Side-chain replacements in a minibinder against a bacterial PTS EIIB protein

The target is a bacterial PTS EIIB type-2 domain-containing protein.

Target sequence: MKDKVNILLVCGYGVGSSLLLKMTAEKQMVKYGINAEMKHTSAGEASGFSDWADIIAVNSKLADIVNEREFPGKHIIKIMNIMNGDEVGSAINNVVQEYYKDAIKR

Starting minibinder: PSLAARRVAARLVREFREVFGPVAEEVVELFEQVIRERESLEESRELLIEMRKDAKGKYHPYYDRFIRIVEEEMQ

The two are predicted to dock like this:
């Protein structure tokens, strides 16, 4: 079982928000004690991470661009408010608690 | 946030409307979040420089303007 989750953060505006989303999510992983590796990318490049990623967190405005068929067996999380770290952390933690319990540190 | 950070945020809202018109709300919100969540303007400046590298070139004038505002308020 995986004791480390690979999390892909997608914000495809090109405005630079995916880096900020990644930093926000990293703080949340510390808060929840989740052993995670994180990468950020644009929507156009996201499918290249399909084999690596376990969880894909995407800005809800891009949900139509991220084709679920390109991520078979992966968990896709839609982030409604990129400025809400609690939303980001909670959504990831819910998936980890259900599917990646061995990645939780204590 | 610090008094300097609050002055930067006020200038962001005022000056971006004046210079860029109906700038996408997401840019303003993004820059406000950077300022709000950092402990200092120096930290904010450093992050904005890295975010600019990640952003498409059409957003670079927005970053250049905001970085200048931050630098001015650091003085």
């Amino acid at each position: 079982m995986k004791d480390k989750v690979n999390i892909l953060l997608v914000c495809g505006y090109g405005v630079g928000s995916s880096l900020l989303l990644k930093m926000t999510a990293e703080k949340q992983m510390v808060k929840y004690g989740i052993n995670a590796e994180m990468k950020h990318t644009s929507a156009g490049e996201a499918s290249g991470f399909s084999d690596w990623a376990d969880i894909i967190a995407v800005n809800s405005k891009l949900a139509d661009i991220v084709n679920e068929r390109e991520f078979p067996g992966k968990h896709i999380i839609k982030i409604m408010n990129i400025m809400n770290g609690d939303e980001v952390g909670s959504a990831i933690n819910n998936v980890v608690q259900e599917y990646y319990k061995d990645a939780i540190k204590r | 946030p610090s008094l300097a950070a609050r002055r930067v945020a006020a200038r962001l809202v005022r000056e971006f409307r004046e210079v860029f018109g109906p700038v996408a709300e997401e840019v303003v919100e993004l820059f406000e979040q950077v300022i709000r969540e950092r402990e200092s303007l120096e930290e904010s400046r450093e992050l904005l420089i890295e975010m600019r590298k990640d952003a498409k070139g059409k957003y670079h004038p927005y970053y250049d303007r905001f970085i200048r505002i931050v630098e001015e308020e650091m003085q």

All structures and binding effects described here are computed predictions, and none has been measured in a lab.

The first design makes the replacement V27W in binder helix 2, and its predicted affinity is higher than that of the start. Valine only grazes target V15, whereas tryptophan spreads across target V15, G16, S17, L20 and M83. Binder L30 and F31 also gain packing, so the benefit probably comes from burying more surface. This design becomes the reference, the best so far, on which new designs are built and against which they are judged.

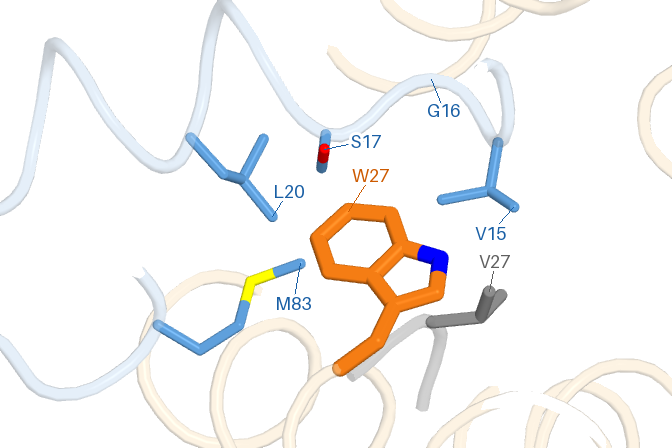
V27W with the old binder laid onto the new pose, showing the old side chain in gray, the new one in orange, and target V15, G16, S17, L20 and M83 in blue. Here and below, any dashes link polar atoms that lie close in one sampled model; the text counts only contacts that most of the models share.

F31R/D54L gives a far poorer predicted binder. In the reference, binder F31 rests against target L20, while binder D54 in helix 3 hydrogen bonds to target S18 and the backbone of S17 and S18. The new complex cannot be placed reliably, so its contacts are unknown. Putting a charge beside a leucine and removing a hydrogen-bonding carboxylate could each do harm.

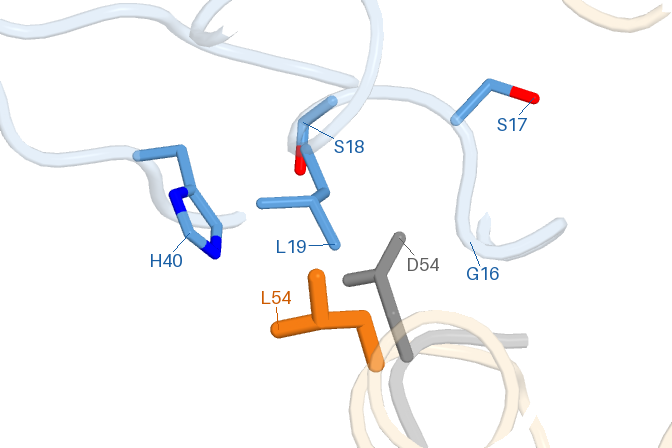
D54L beside target G16, S17, S18, L19 and H40.

With L30F/F31P, predicted affinity is lower. Binder L30 touches target L20, L21, T24 and M83, but phenylalanine there meets only S17 and L20. Proline at binder position 31 gives up the contact with target L20, and binder W27 loses target V15, G16 and S17. Proline in mid-helix may distort the backbone, or the larger ring may fit badly; this design cannot separate the two.

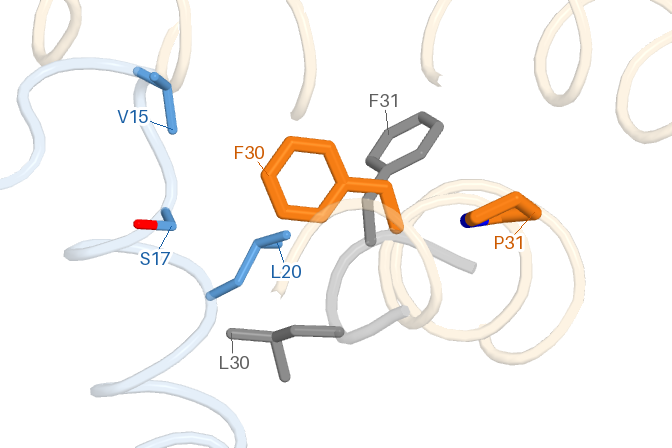
L30F/F31P near target V15, S17 and L20, with the old binder superimposed on the new pose.

D54S/K56D is inferior to the reference by the score. It shortens the binder aspartate that bonds to target S17 and S18, and reverses the charge of binder K56, a loop residue whose backbone pairs with that of target G14. No trustworthy arrangement emerges for this design. One possible reason for the decline is that a short, neutral serine cannot reproduce the hydrogen bonds of a carboxylate.

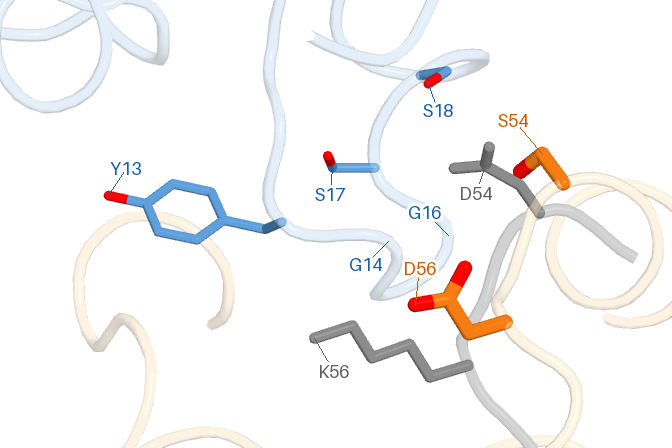
D54S/K56D with target Y13, G14, G16, S17 and S18.

D54H on its own also lowers predicted affinity. Again the binder's placement is uncertain, but this time the effect belongs to position 54 alone. Target S17 and S18 lie at the start of a helix, where exposed backbone NH groups generally welcome a negative charge. That would explain why aspartate suits the site, and it fits the declines in the designs carrying leucine or serine.

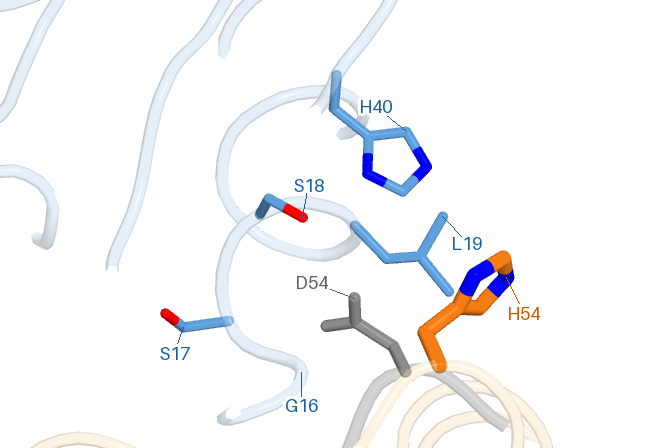
D54H alongside target G16, S17, S18, L19 and H40.

W27P/K56R yields a far better predicted binder. Proline gives up the tryptophan's contacts with target G16, L20 and M83, keeps V15 and S17, and adds Y13. Nearby, binder A24 now lies against target Y13, and binder E26 hydrogen bonds to it. Binder R56 holds target G14 just as lysine did. Proline is often comfortable near the beginning of a helix, and its compact ring may let helix 2 settle against target Y13, although neither replacement is tested alone. Both pass into the new reference.

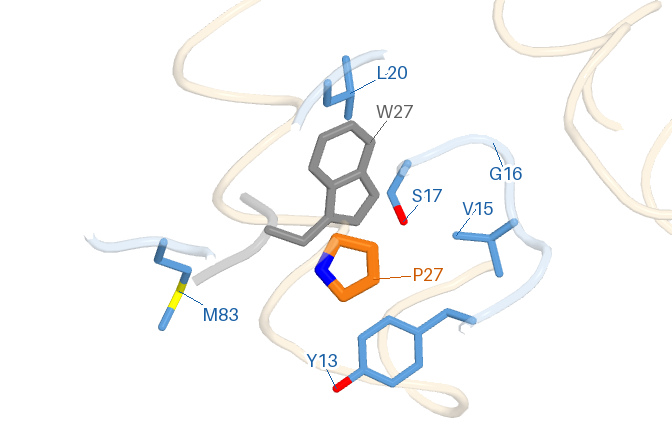
W27P among target Y13, V15, G16, S17, L20 and M83.

Predicted affinity is much lower with E50Y, in binder helix 3. Glutamate and tyrosine alike only skim target L19. Elsewhere, binder L30 gains contact with target M83, and binder R38 comes close to the similarly charged target K27. That repulsion might contribute, but the contacts do not account for so large a drop.

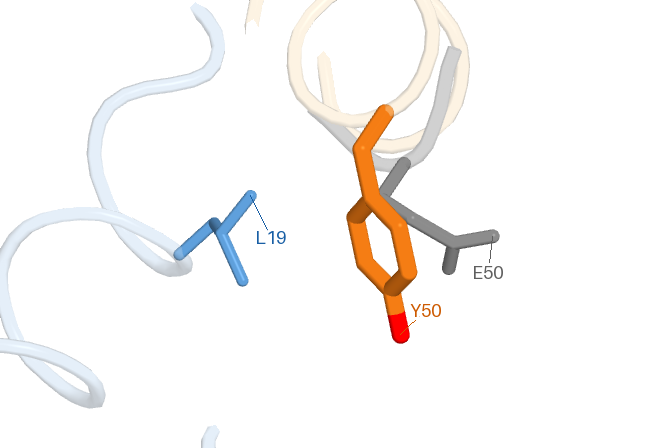
E50Y next to target L19.

E29L, in binder helix 2, leaves predicted affinity about the same. Either side chain leans on target M83, while binder L30 loses its contact with target I82. Leucine looks the more natural partner for methionine, but the nonpolar stem of glutamate may already serve that purpose. The reference keeps E29.

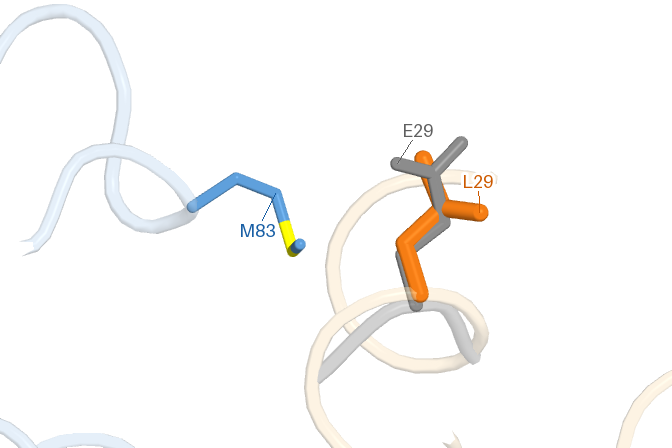
E29L against target M83.

By the score, P27F is far inferior. Proline fits against target Y13, V15 and S17, whereas phenylalanine retains only V15. The binder shifts on the target, separating its A24 and E26 from target Y13 and its F20 from target V15. Since tryptophan outperformed valine here, bulk alone is an unlikely explanation. More plausibly, proline supports a particular seating against Y13 that phenylalanine does not.

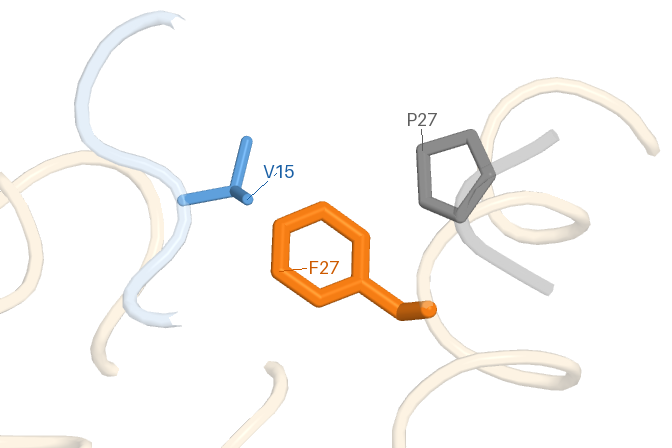
P27F and target V15, with the old binder overlaid on the new pose.

The V34N design is a poorer predicted binder. Valine, further along binder helix 2, contacts L20 and M23 on the target helix. Asparagine keeps only L20, and binder F31 loses its own contact with that leucine. A polar amide seems ill suited to this greasy patch, and a new hydrogen bond from binder E26 to target N59 evidently does not compensate.

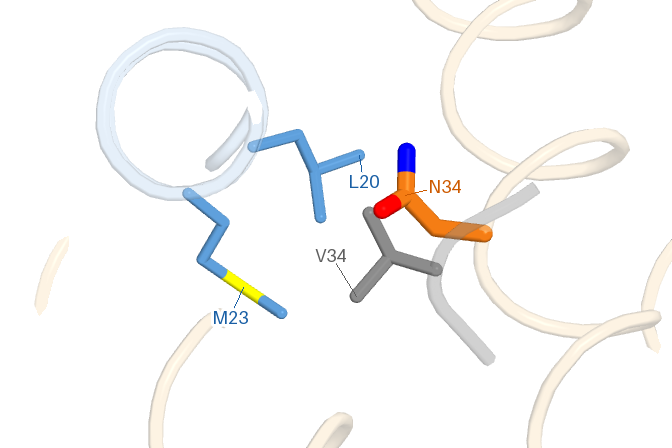
V34N facing target L20 and M23.

L47G sends predicted affinity far lower. The leucine extends from binder helix 3 to target M23, while glycine, with no side chain, merely brushes target L19. The likely cost is lost hydrophobic packing, perhaps compounded by glycine's tendency to loosen a helix.

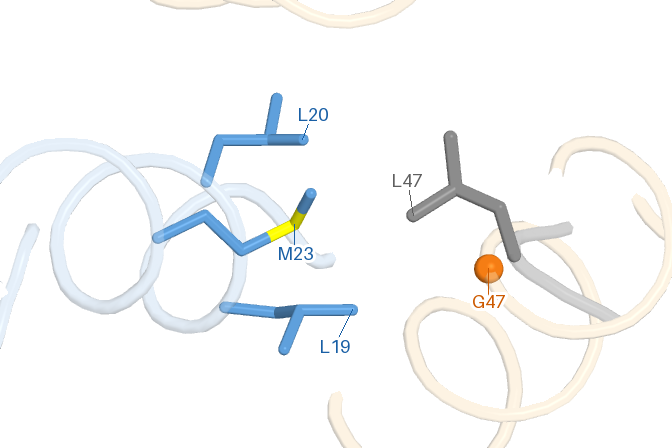
L47G with target L19, L20 and M23.

The combination A24G/E26Q/E29L is superior by the score. Binder E26 had a hydrogen bond to target Y13 and a salt bridge to target K61. Glutamine trades these for hydrogen bonds to target N59 and the backbone of M80 and I82, while nestling against Y13, I82 and M83. Its amide can donate as well as accept hydrogen bonds, which may suit this backbone-lined site.

Meanwhile, binder G24 keeps little of alanine's contact with target Y13, binder L29 stays on target M83, and binder Q33 gains a hydrogen bond to that methionine's backbone. E29L alone was neutral, which points toward the other replacements or their combination without singling one out. All three are carried into the new reference.

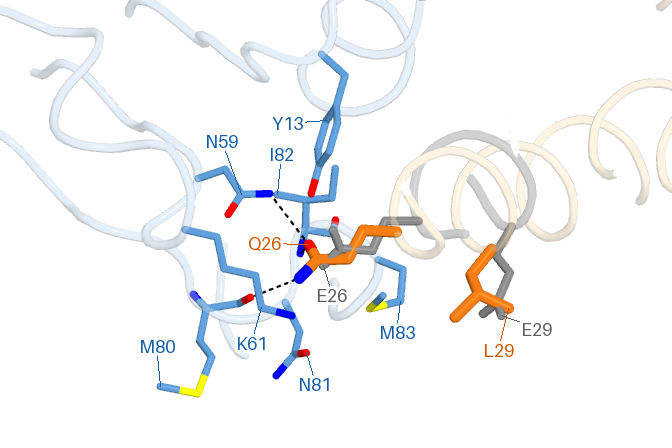
E26Q/E29L with target Y13, N59, K61, M80, N81, I82 and M83.

Y62H is about level with the reference by the score and is not adopted. Neither tyrosine nor histidine at this position in binder helix 4 makes lasting contact with the target, which is consistent with the lack of effect.

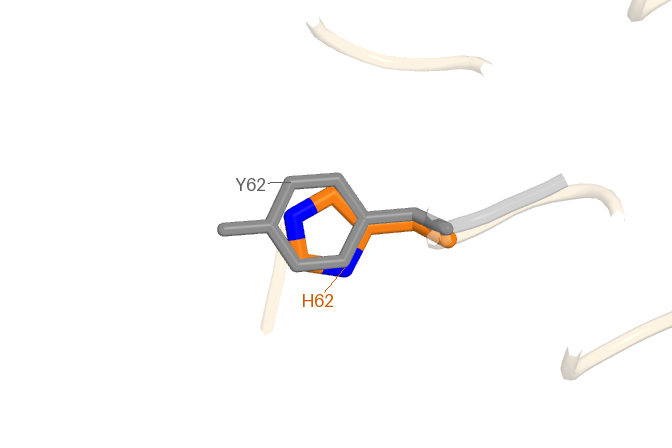
Y62H, with no target residue near enough to draw.

For A10S/R56D/Y62H, predicted affinity is essentially unchanged, so the reference stands. Binder positions 10 and 62 have no persistent target partner. Binder D56 keeps arginine's packing and backbone hydrogen bond with target G14, though binder Q26 slips off target Y13. A bond between backbones can plausibly survive a charge reversal, and this tolerance hints that D54S was the more damaging part of D54S/K56D.

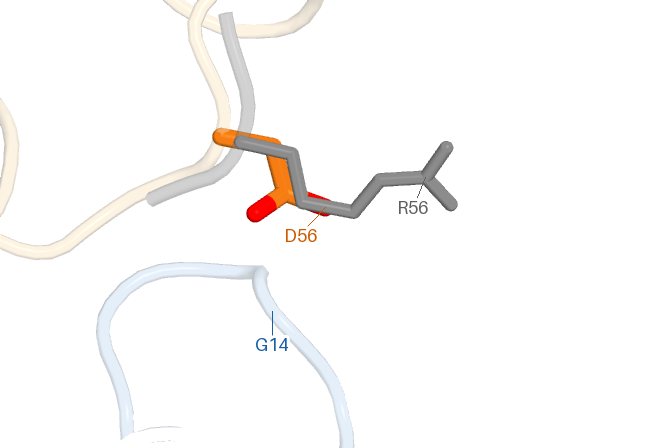
R56D beside target G14.

A10S/E32D makes a poorer predicted binder. Neither binder position engages the target consistently before or after, so the contacts offer no explanation. Serine and aspartate both favor helices less than the residues they replace, but any effect on the binder's fold is conjecture, and A10S was tolerated in the preceding design.

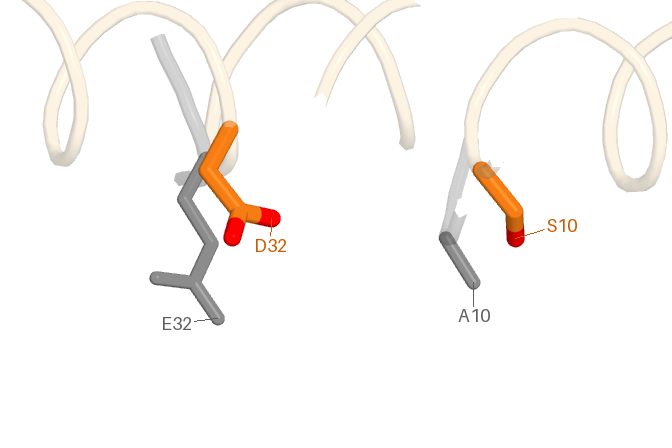
A10S/E32D, with no target residue close enough to appear.

L29I/E37M is a comparable predicted binder and is not taken forward. Isoleucine takes over leucine's contact with target M83, while methionine abandons the salt bridge from binder E37 to target K27. Binder Q26 and Q33 also lose packing against target Y13 and M83, respectively. The salt bridge appears dispensable, unless the two replacements offset each other.

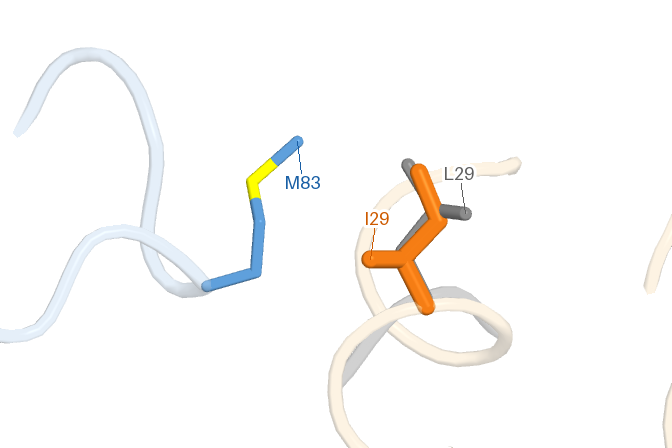
L29I next to target M83.

Predicted affinity holds steady with S40T, and the reference is retained. This binder loop position makes no sustained contact with the target as either serine or threonine, so the extra methyl group presumably has little to act on.

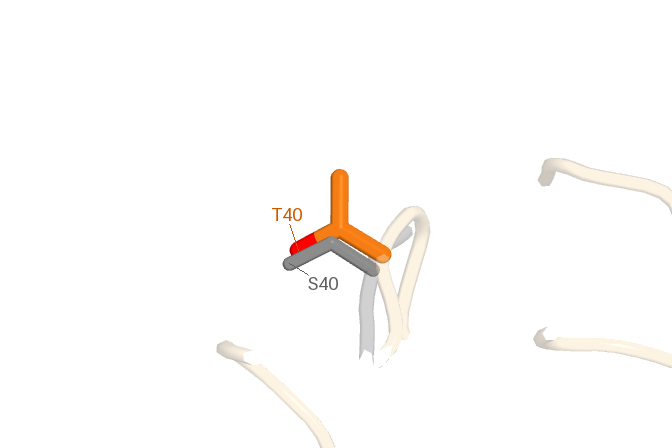
S40T, with no target residue within drawing range.

L30Y/E37D is markedly inferior by the score. Binder D37 preserves the salt bridge to target K27. Tyrosine at binder position 30 keeps target L20, I82 and M83 but loses L21. Hydrogen bonds to the target backbone also disappear, from binder Q26 to M80 and I82 and from binder D54 to L19. The ring may be too large for the space leucine fills, disturbing polar contacts elsewhere. That reading agrees with L30F/F31P, although neither design isolates position 30.

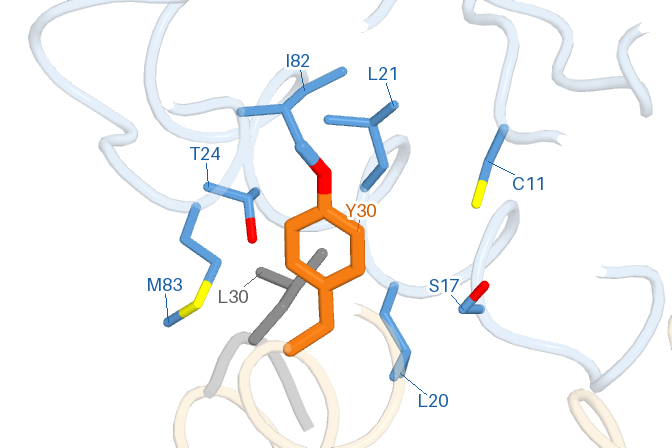
L30Y surrounded by target C11, S17, L20, L21, T24, I82 and M83.

Q26N/Q33L/E50D has much lower predicted affinity. In the reference, binder Q26 and Q33 hydrogen bond to the backbone of the target loop spanning M80 to M83, while binder E50 hardly reaches target L19. The new complex is too uncertain for its contacts to be read. Asparagine may be too short to reach the loop, and a leucine side chain cannot hydrogen bond. E50D may matter too, given the result for E50Y.

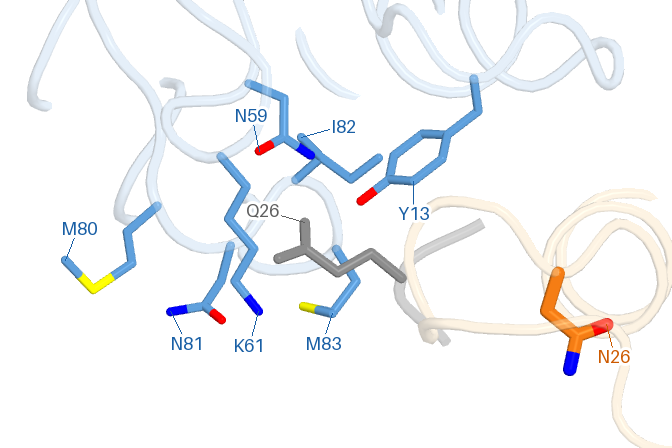
Q26N with target Y13, N59, K61, M80, N81, I82 and M83, the variant laid onto the earlier design's pose.

The best design overall is the one produced by A24G/E26Q/E29L, which differs from the start by A24G/E26Q/V27P/E29L/K56R. It is a far better predicted binder than the starting design, and its interface is modelled with confidence.

Final sequence: PSLAARRVAARLVREFREVFGPVGEQPVLLFEQVIRERESLEESRELLIEMRKDARGKYHPYYDRFIRIVEEEMQ

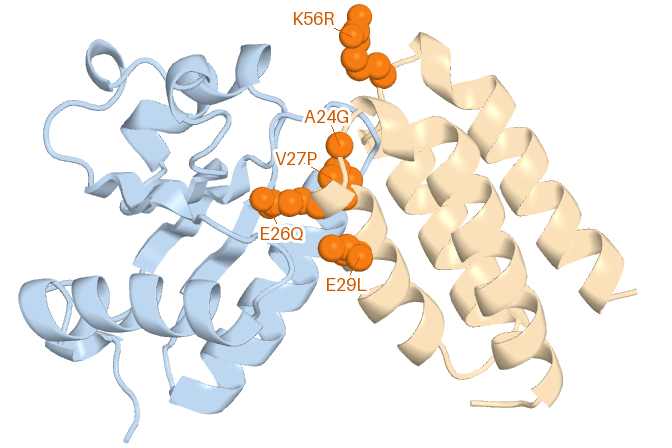
The whole final complex, with the target in pale blue, the binder in pale orange and the side chains that differ from the start as orange spheres.

Against this target, the predictions favor a hydrophobic center flanked by hydrogen bonds to exposed backbone. In the center, binder L30, F31, V34, L47 and M51 cover the target helix around L20, L21 and M23, with binder L30 also reaching target I82 and M83. The target loop from Y13 to V15 is met by binder F20, V23, P27, A55, Y59 and Y63, and the best designs have proline at position 27.

On the polar side, the predictions favor aspartate at binder position 54, facing the start of the target helix. The best design also has glutamines at 26 and 33, long enough to reach the backbone of the target's M80 to M83 loop. Binder position 56 bonds through its backbone and appears to accept either charge. Position 29 tolerates glutamate, leucine or isoleucine, and positions 37, 40 and 62 also look permissive.

The changes to avoid in the binder, going by the predictions, are phenylalanine at 27, a polar amide at 34, glycine at 47, tyrosine at 50 and loss of the aspartate at 54. Aromatic rings at 30, arginine or proline at 31, and shortening Q26 or making Q33 nonpolar also look unfavorable, though that evidence comes only from combined replacements.